# Varying a nanobody against a Roadblock/LAMTOR2 domain

The target was a Roadblock/LAMTOR2 domain-containing protein from Nitrososphaerota.

Target sequence: MCINQKIDSKVRFAGVINSRGRLIAGGMVESKTRLGDRKRDEMLYMELALRVKMRSEFDDDLGKVRFSMSLREKLIVMSFPMKNDIMMVSMERKTQFEKIASSILKLIEKL

Starting nanobody, numbered sequentially rather than by an antibody scheme: EVQLVESGGGLVQPGRSLTLSCAASGFTFSYGFMGWYRQAPGKQRELVAAILEGYTVYADSVKGRFTISRDNAKNSIYLQMNSLRPEDTALYYCAAFDFTEGETYWGQGTQVTVSS

Modelled complex:
């Protein structure tokens, strides 16, 4: 898997996580260094899947979650629930995440 | 400069097959979705199929009939369209979403007409 070479990417990770918290497509951008380790990352995927499921309990009252974002000291993590799966994207702290989030929402709006 | 060039459209009879191709340049197919959209006259553009690596999604109306695939060596995606119906008639666009820039790129489209 490769990202567009020779462009300084603001994206660190782009992948699809299934409802059981397993990465089924995509992953770390080749030019980026993993901040934790593989086991820790798998724990994050599981936490993300669980969080999406828990939040859906309020869909009748609040509507569906379009995306969620964690603004962390070292990175930004966004998750985008889809019909059966979850798109996860992480990026550098100095990223204009609003534009990226809007573009992803437009891409997946019928998924 | 990102360019997407579609090909393979044409006039076919119902029940027949077509394969659309989209060649990308200036875009590396690694952390972006690529896909096919279509727009029939008087209707909104709709997603037909999209692919990120081995992950694929399809519109319900084409599931089981259409297959999206990619060839990384040729920086291309394909849409195999089987069992074509008149309602598949549309201008088919290749699209690419580049996560690194947050940009969506479109081709000029290729016409598919399913008619007797």
């Amino acid at each position: 898997m490769c990202i567009n070479q020779k462009i300084d990417s603001k994206v660190r990770f782009a992948g699809v996580i299934n409802s059981r918290g397993r990465l089924i497509a995509g992953g770390m951008v080749e030019s980026k260094t993993r901040l934790g380790d593989r086991k820790r990352d798998e724990m994050l995927y599981m936490e993300l899947a669980l969080r999406v499921k828990m939040r859906s309990e309020f869909d009748d009252d609040l509507g569906k979650v379009r995306f969620s974002m964690s603004l962390r000291e070292k990175l930004i993590v966004m998750s985008f629930p889809m019909k059966n799966d979850i798109m996860m994207v992480s990026m550098e702290r100095k990223t204009q995440f609003e534009k990226i989030a809007s573009s992803i929402l437009k891409l997946i709006e019928k998924l | 400069e990102v360019q997407l060039v579609e090909s393979g459209g044409g006039l076919v009879q119902p029940g027949r097959s077509l394969t659309l191709s989209c060649a990308a340049s200036g875009f590396t197919f690694s952390y972006g979705f690529m896909g096919w959209y279509r727009q029939a006259p008087g209707k909104q553009r709709e997603l037909v199929a999209a692919i990120l690596e081995g992950y694929t999604v399809y519109a319900d109306s084409v599931k089981g009939r259409f297959t999206i695939s990619r060839d990384n060596a040729k920086n291309s995606i394909y849409l195999q369209m089987n069992s074509l119906r008149p309602e598949d008639t549309a201008l088919y666009y290749c699209a690419a979403f580049d996560f690194t820039e947050g940009e969506t790129y479109w081709g000029q489209g290729t016409q598919v007409t399913v008619s007797s």

All structures and binding effects described here came from computation, not experiment.

## CDR2 and the neighboring CDR1 aromatics

In round 1, Ser30→His/Tyr55→Arg was predicted to be severely damaging. The binder's Tyr55 had rested against target Val16, Ile24, Ala25 and Met82 while hydrogen-bonding to Asp85, whereas its Ser30 had no stable partner. The variant could not be placed reliably. A charged arginine probably suited that largely nonpolar patch poorly, although the two replacements were not separated. The starting design remained the incumbent, meaning the best so far and the parent of the next variant.

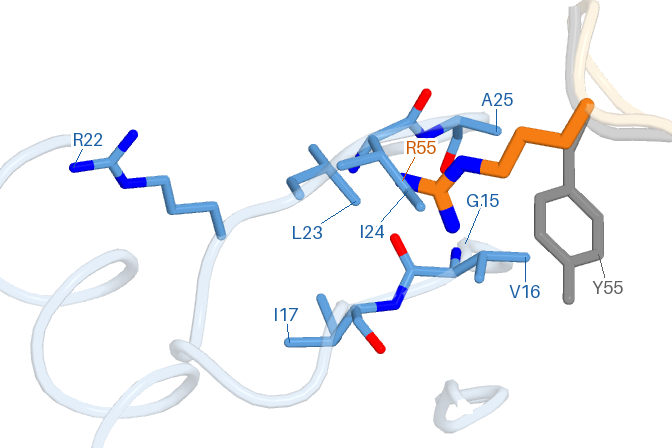
Tyr55→Arg laid onto the earlier pose near target Val16, Ile24 and Ala25, with the old side chain gray, the new one orange and target residues blue. Throughout, dashed lines are the polar contacts of just the one model drawn; the text follows the consensus of the predictions, so the two can differ.

Round 2 tried Phe29→Tyr/Phe33→Tyr, and predicted affinity fell. Binder Phe29 had made no lasting contact, but Phe33 had lain against the target's Met87 and Leu107. No dependable pose emerged. Each replacement added only a hydroxyl, which can be costly when buried without a hydrogen-bond partner, as may have happened at position 33.

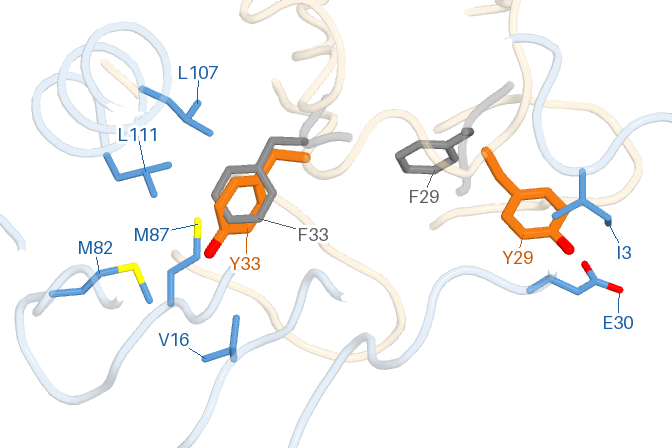
Phe29→Tyr/Phe33→Tyr, with target residues including Val16, Met87 and Leu107.

Val57→Leu, alone in round 3, was computed to be favorable and entered the incumbent. Both side chains touched target Leu111. Leucine is equally nonpolar but reaches farther, so it plausibly fitted the same partner more snugly.

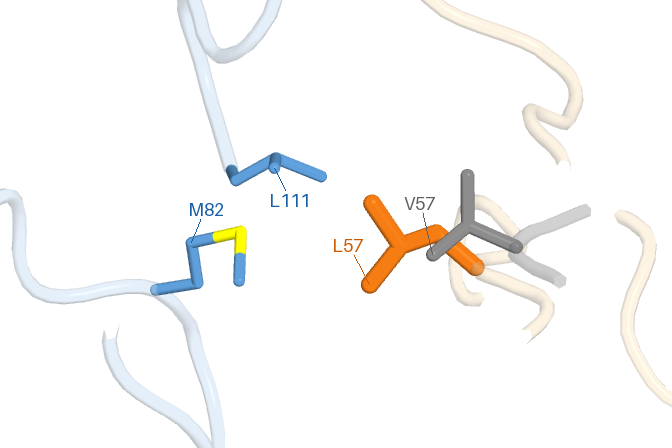
Val57→Leu beside target Met82 and Leu111.

Round 4, Phe33→Ser/Thr104→Tyr, was expected to hurt greatly. In the incumbent, Phe33 had covered target Val16, Met87 and Leu107, while Thr104 only grazed target Ser103. The variant's placement was uncertain. A small polar serine would probably leave that hydrophobic surface uncovered, though the bulky tyrosine may also have contributed.

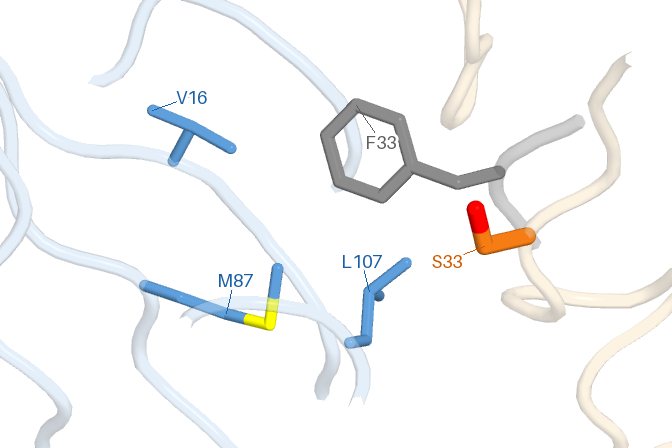
Phe33→Ser with target Val16, Met87 and Leu107.

The round 5 variant, Tyr31→Thr/Glu53→Gln, was predicted to bind worse. Binder Tyr31 had contacted target Gly26, Met28 and Val29 and hydrogen-bonded to the Met28 backbone; threonine scarcely reached Val29. Binder Gln53 touched Gly26 without the backbone hydrogen bond that glutamate had made. The pose shifted, and the binder's Phe33 and Phe99 both lost target Met87, suggesting that the cost spread beyond the replaced residues.

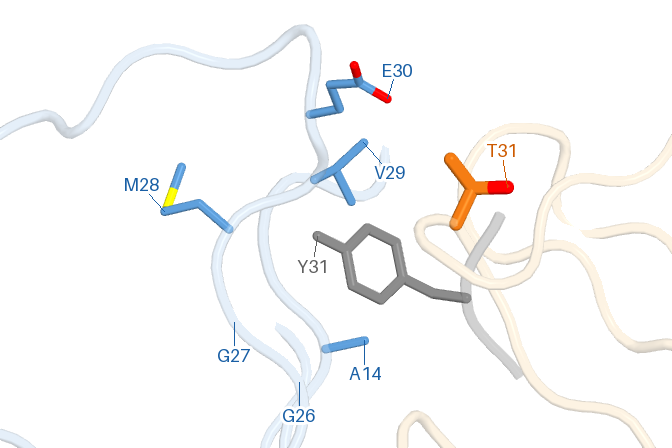
Tyr31→Thr near target Ala14, Gly26, Met28 and Val29.

## The three loops and the rim of the hydrophobic surface

With Phe33→Leu/Thr100→Arg in round 6, predicted affinity rose, and both replacements were carried forward. Binder Leu33 kept target Met87 and Leu107 but not Val16. Arg100 preserved a hydrogen bond from its backbone to target Ser9 and added a salt bridge to target Glu30. Elsewhere, binder Phe97 and Phe99 gained target Ile100 and Val11 respectively, while Tyr31 lost target Met28. The new charge pair was a plausible source of the gain, but was not tested alone.

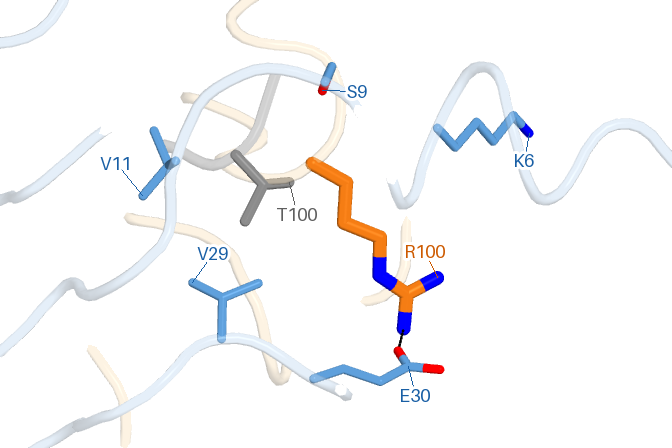
Thr100→Arg with target Ser9, Val29 and Glu30.

Round 7 introduced Phe29→Ile/Gly54→Ser, which was predicted to be advantageous and became the incumbent. Binder position 29 still had no steady partner, and Ser54 just brushed target Ile24 and Ala25. Binder Glu53 regained its hydrogen bond to the target's Gly26 backbone, but some packing was lost elsewhere. These contacts did not clearly explain the improvement.

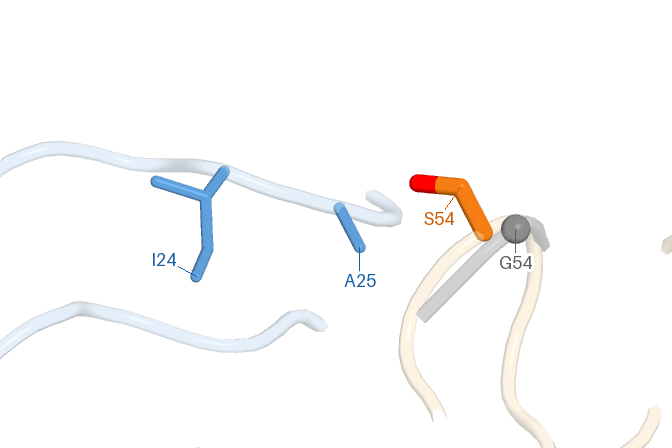
Gly54→Ser beside target Ile24 and Ala25.

In round 8, Leu52→Phe/Leu57→Phe was predicted to be tolerated, with little net change, so the incumbent stayed. Binder Leu52 had touched only target Gly15, whereas phenylalanine also reached Ala14, Val16, Ala25, Gly26 and Met87. Binder position 57 lost its faint contact with target Met82. The effects may have canceled, or the extra contacts may have been worth little: touching more residues does not guarantee a better fit.

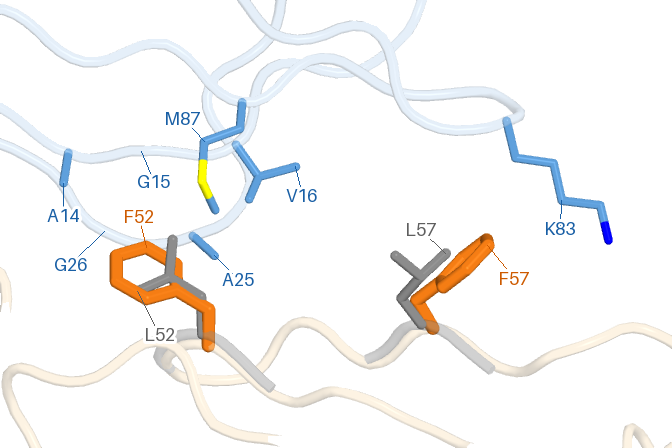
Leu52→Phe/Leu57→Phe with target residues including Gly15, Val16, Lys83 and Met87.

Leu33→Phe/Gly102→Lys, in round 9, was expected to help and was retained. The restored ring contacted target Ile108 as well as Met87 and Leu107. Where glycine had hardly touched target Lys99, binder Lys102 hydrogen-bonded to the target's Ser9 backbone and lay against its Val11 and Ile100. Lysine can do both jobs because its charged tip sits on a long hydrocarbon stem. Either replacement could have supplied the benefit.

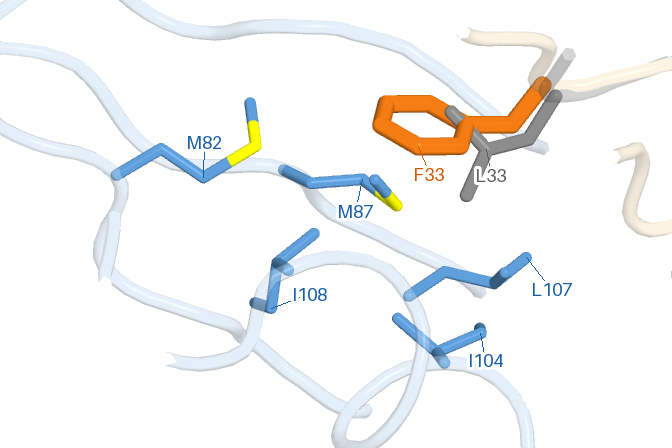
Leu33→Phe among target Met82, Met87, Ile104, Leu107 and Ile108.

## CDR1 and CDR2 against the target's strands and loops

Round 10 paired Tyr55→Gln/Leu57→Tyr, and predicted affinity fell steeply. The incumbent's Tyr55 had combined nonpolar packing with its bond to target Asp85, and Leu57 had sat against target Met82, Lys83 and Leu111. No trustworthy pose resulted. Glutamine can form hydrogen bonds but lacks a broad aromatic face, a likely loss, while tyrosine may have fitted poorly at position 57.

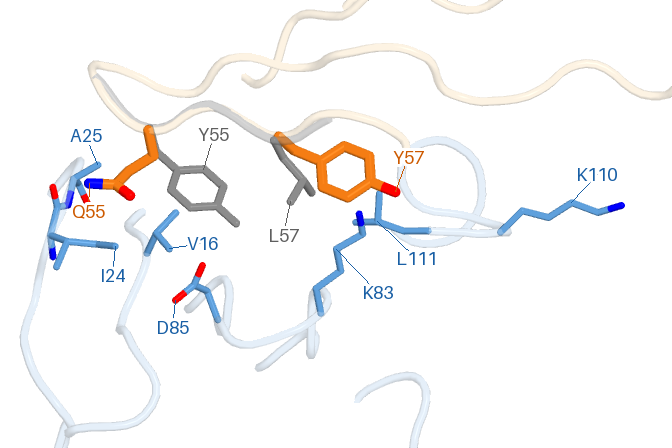
Tyr55→Gln/Leu57→Tyr laid onto the earlier pose near target Val16, Ile24, Asp85 and Leu111.

Tyr31→Leu/Leu52→Tyr was computed to be highly unfavorable in round 11. Binder Tyr31 had by then only skimmed target Val29, and Leu52 had rested on target Gly15. The variant had no well-defined pose, and those sparse contacts hardly explained so large a drop. Since phenylalanine had been accommodated at position 52, the added hydroxyl was one suspect, and the missing ring at position 31 another.

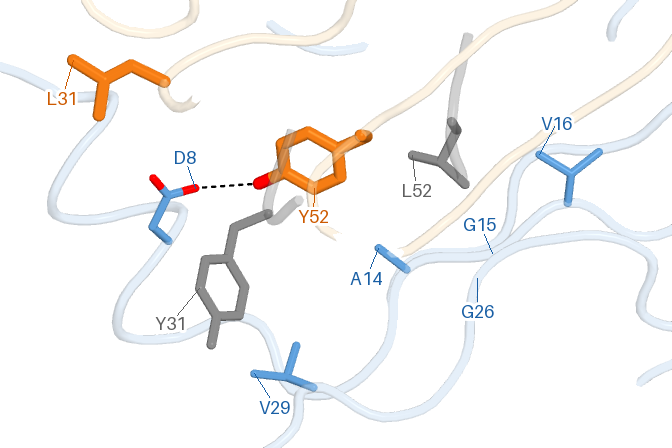
Tyr31→Leu/Leu52→Tyr near target Ala14, Gly15, Gly26 and Val29.

## CDR3 and the target's C-terminal helix

In round 12, Glu103→Arg/Thr104→Asn was predicted to bind far worse. Binder Glu103 had formed a salt bridge with target Lys99, while Thr104 had hydrogen-bonded to target Ser103 and leaned on Leu107. The variant adopted a different pose, with arginine grazing target Ile24 and Ala25 and asparagine bonding to the Gly26 backbone. Reversing the charge beside a target lysine may have helped dislodge the loop.

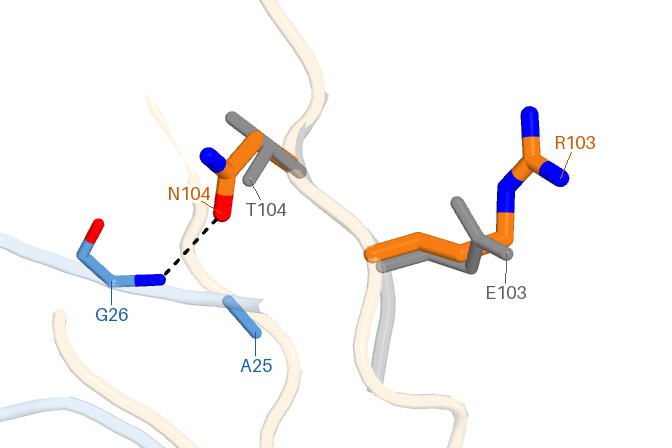
Glu103→Arg/Thr104→Asn near target Ala25 and Gly26, with the old binder laid onto the new pose.

Round 13, Phe97→Leu/Thr104→Ser, was predicted to be very damaging. Binder Phe97 had spanned the target helix at Ile100, Ser103 and Ile104; leucine met Ile104 and Leu107 instead. Binder Ser104 lost threonine's hydrogen bond and packing, and the salt bridge from Arg100 to target Glu30 also disappeared. Both replacements preserved chemical character while removing bulk, suggesting that shape mattered along this helix.

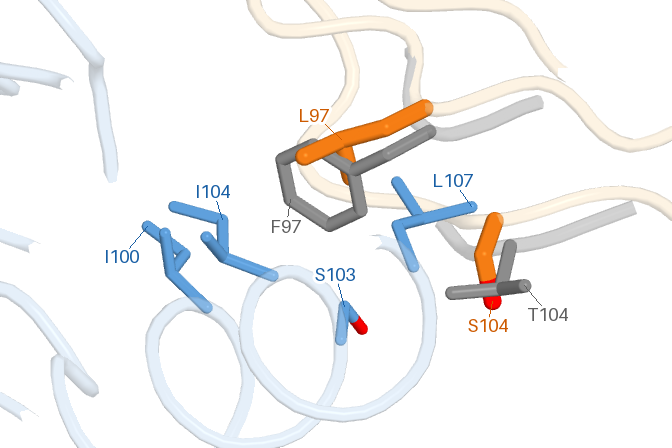
Phe97→Leu/Thr104→Ser against target Ile100, Ser103, Ile104 and Leu107.

Tyr58→Trp/Phe99→Tyr followed in round 14, and predicted affinity fell sharply. Binder Tyr58 had bonded through its backbone to target Lys83, and Phe99 had nestled among target Val11, Ala14 and Val89. The variant could not be positioned with confidence. None of those three nonpolar side chains could satisfy a hydroxyl, which offered one explanation, although tryptophan's size remained another.

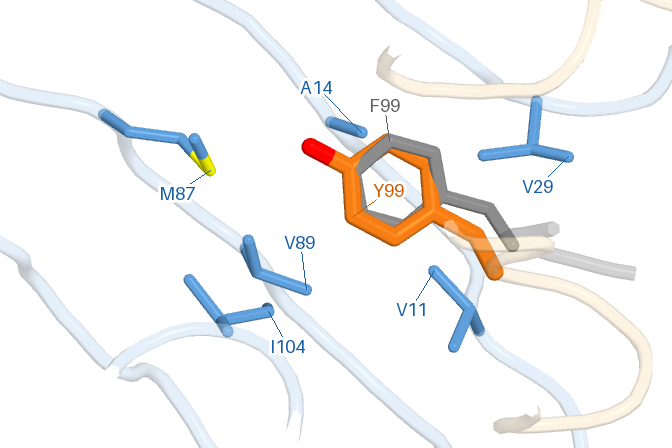
Phe99→Tyr laid onto the earlier pose near target Val11, Ala14 and Val89.

Round 15 brought Ala96→Ile/Glu101→Ser, which was predicted to bind better and became the incumbent. Binder position 96 still only brushed target Leu107, and position 101 still lacked a stable partner. Farther away, binder Tyr31 gained packing on target Ala14 and hydrogen bonds to the Ala14 and Gly27 backbones, while binder Glu53 lost its hydrogen bond and Glu103 its salt bridge. The benefit was perhaps indirect, through the seating of the loops.

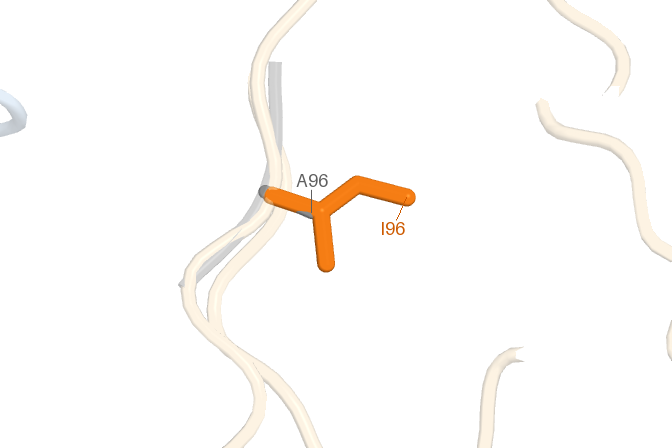
Ala96→Ile, with no target residue close enough to be drawn.

## Aromatic contacts across the binding face

In round 16, Tyr55→Asp/Phe97→Tyr was computed to be strongly unfavorable. The pose changed: binder Tyr97 left the helix and took over Tyr55's former target partners, Val16, Ile24, Met82 and Asp85, while Asp55 ended up grazing target Ile100. That another tyrosine occupied the vacated patch suggested a preference there for a ring bearing a hydrogen-bond donor.

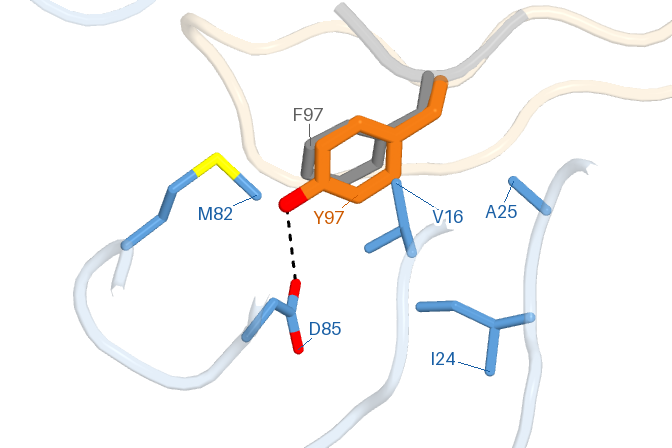
Phe97→Tyr near target Val16, Ile24, Met82 and Asp85, with the old binder laid onto the new pose.

Tyr31→Ile/Phe33→Tyr, in round 17, was expected to hurt badly. No reliable pose was obtained, but isoleucine's side chain could not have reproduced Tyr31's hydrogen bonds to the target backbone. Binder Phe33 had been surrounded by target Met82, Met87, Leu107 and Ile108, so an unpaired hydroxyl was again a possible liability, as in round 2.

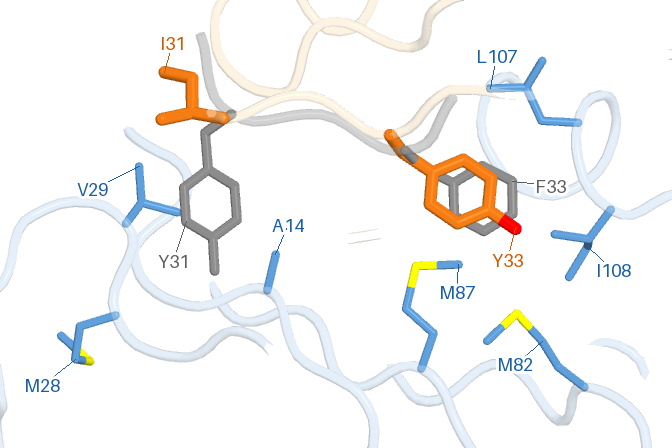
Tyr31→Ile/Phe33→Tyr laid onto the earlier pose near target Ala14, Val29, Met87 and Leu107.

Round 18 tried Ala59→Trp/Phe97→Tyr, which was predicted to bind much worse. Binder Ala59 had scarcely met target Lys83, whereas Phe97 had covered target Ile100, Ser103, Ile104 and Leu107. The variant's pose was unresolved. A hydroxyl may have suited that mostly nonpolar helix face poorly, or tryptophan may have crowded the edge of the site.

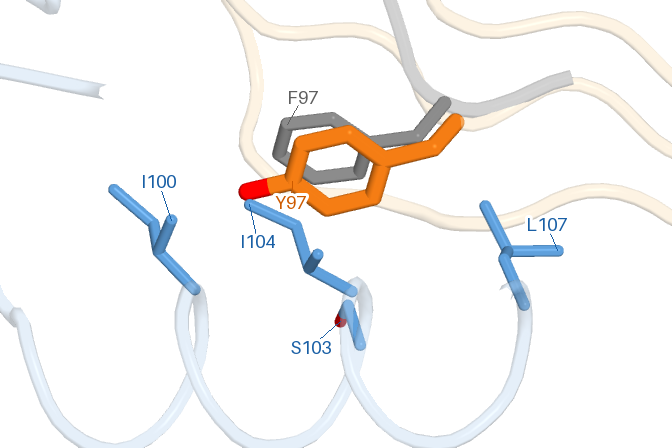
Phe97→Tyr laid onto the earlier pose against target Ile100, Ser103, Ile104 and Leu107.

## The whole interface

The best design was the incumbent from round 15, predicted to bind far better than the start, with a confidently modeled interface. It carried Phe29→Ile/Gly54→Ser/Val57→Leu/Ala96→Ile/Thr100→Arg/Glu101→Ser/Gly102→Lys, position 33 having returned to phenylalanine.

Final sequence: EVQLVESGGGLVQPGRSLTLSCAASGFTISYGFMGWYRQAPGKQRELVAAILESYTLYADSVKGRFTISRDNAKNSIYLQMNSLRPEDTALYYCAIFDFRSKETYWGQGTQVTVSS

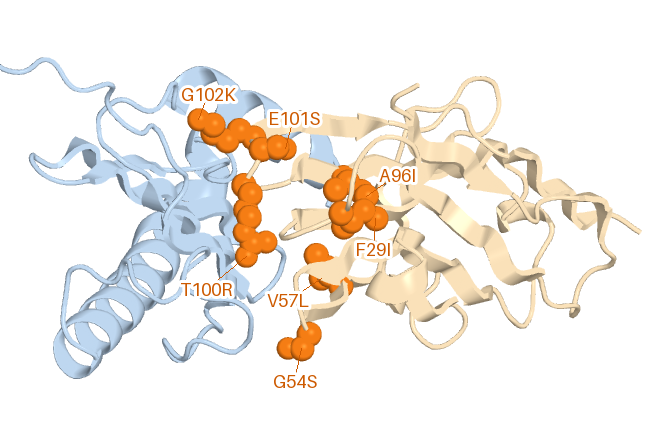
The final complex, with the target pale blue, the binder pale orange and side chains that differ from the start as orange spheres.

The predictions favored a nonpolar center on the binder: Phe33 against target Met87 and Leu107, Phe97 along the helix, and Phe99 among target Val11, Ala14 and Val89. Leucine also served at position 33, and it beat valine at position 57, the only replacement tested alone. Tyrosine was favored where its hydroxyl had a partner, with binder Tyr55 reaching target Asp85 and Tyr31 reaching the target backbone. Around this center, the favored design paired binder Arg100 with target Glu30, Lys102 with the target's Ser9 backbone, and Thr104 with target Ser103.

Although the evidence came from paired replacements, the predictions argued against removing the rings at binder positions 31 and 55, shrinking Phe97 and Thr104 together, placing a positive charge beside target Lys99, or introducing hydroxyls at binder positions 33, 97 and 99.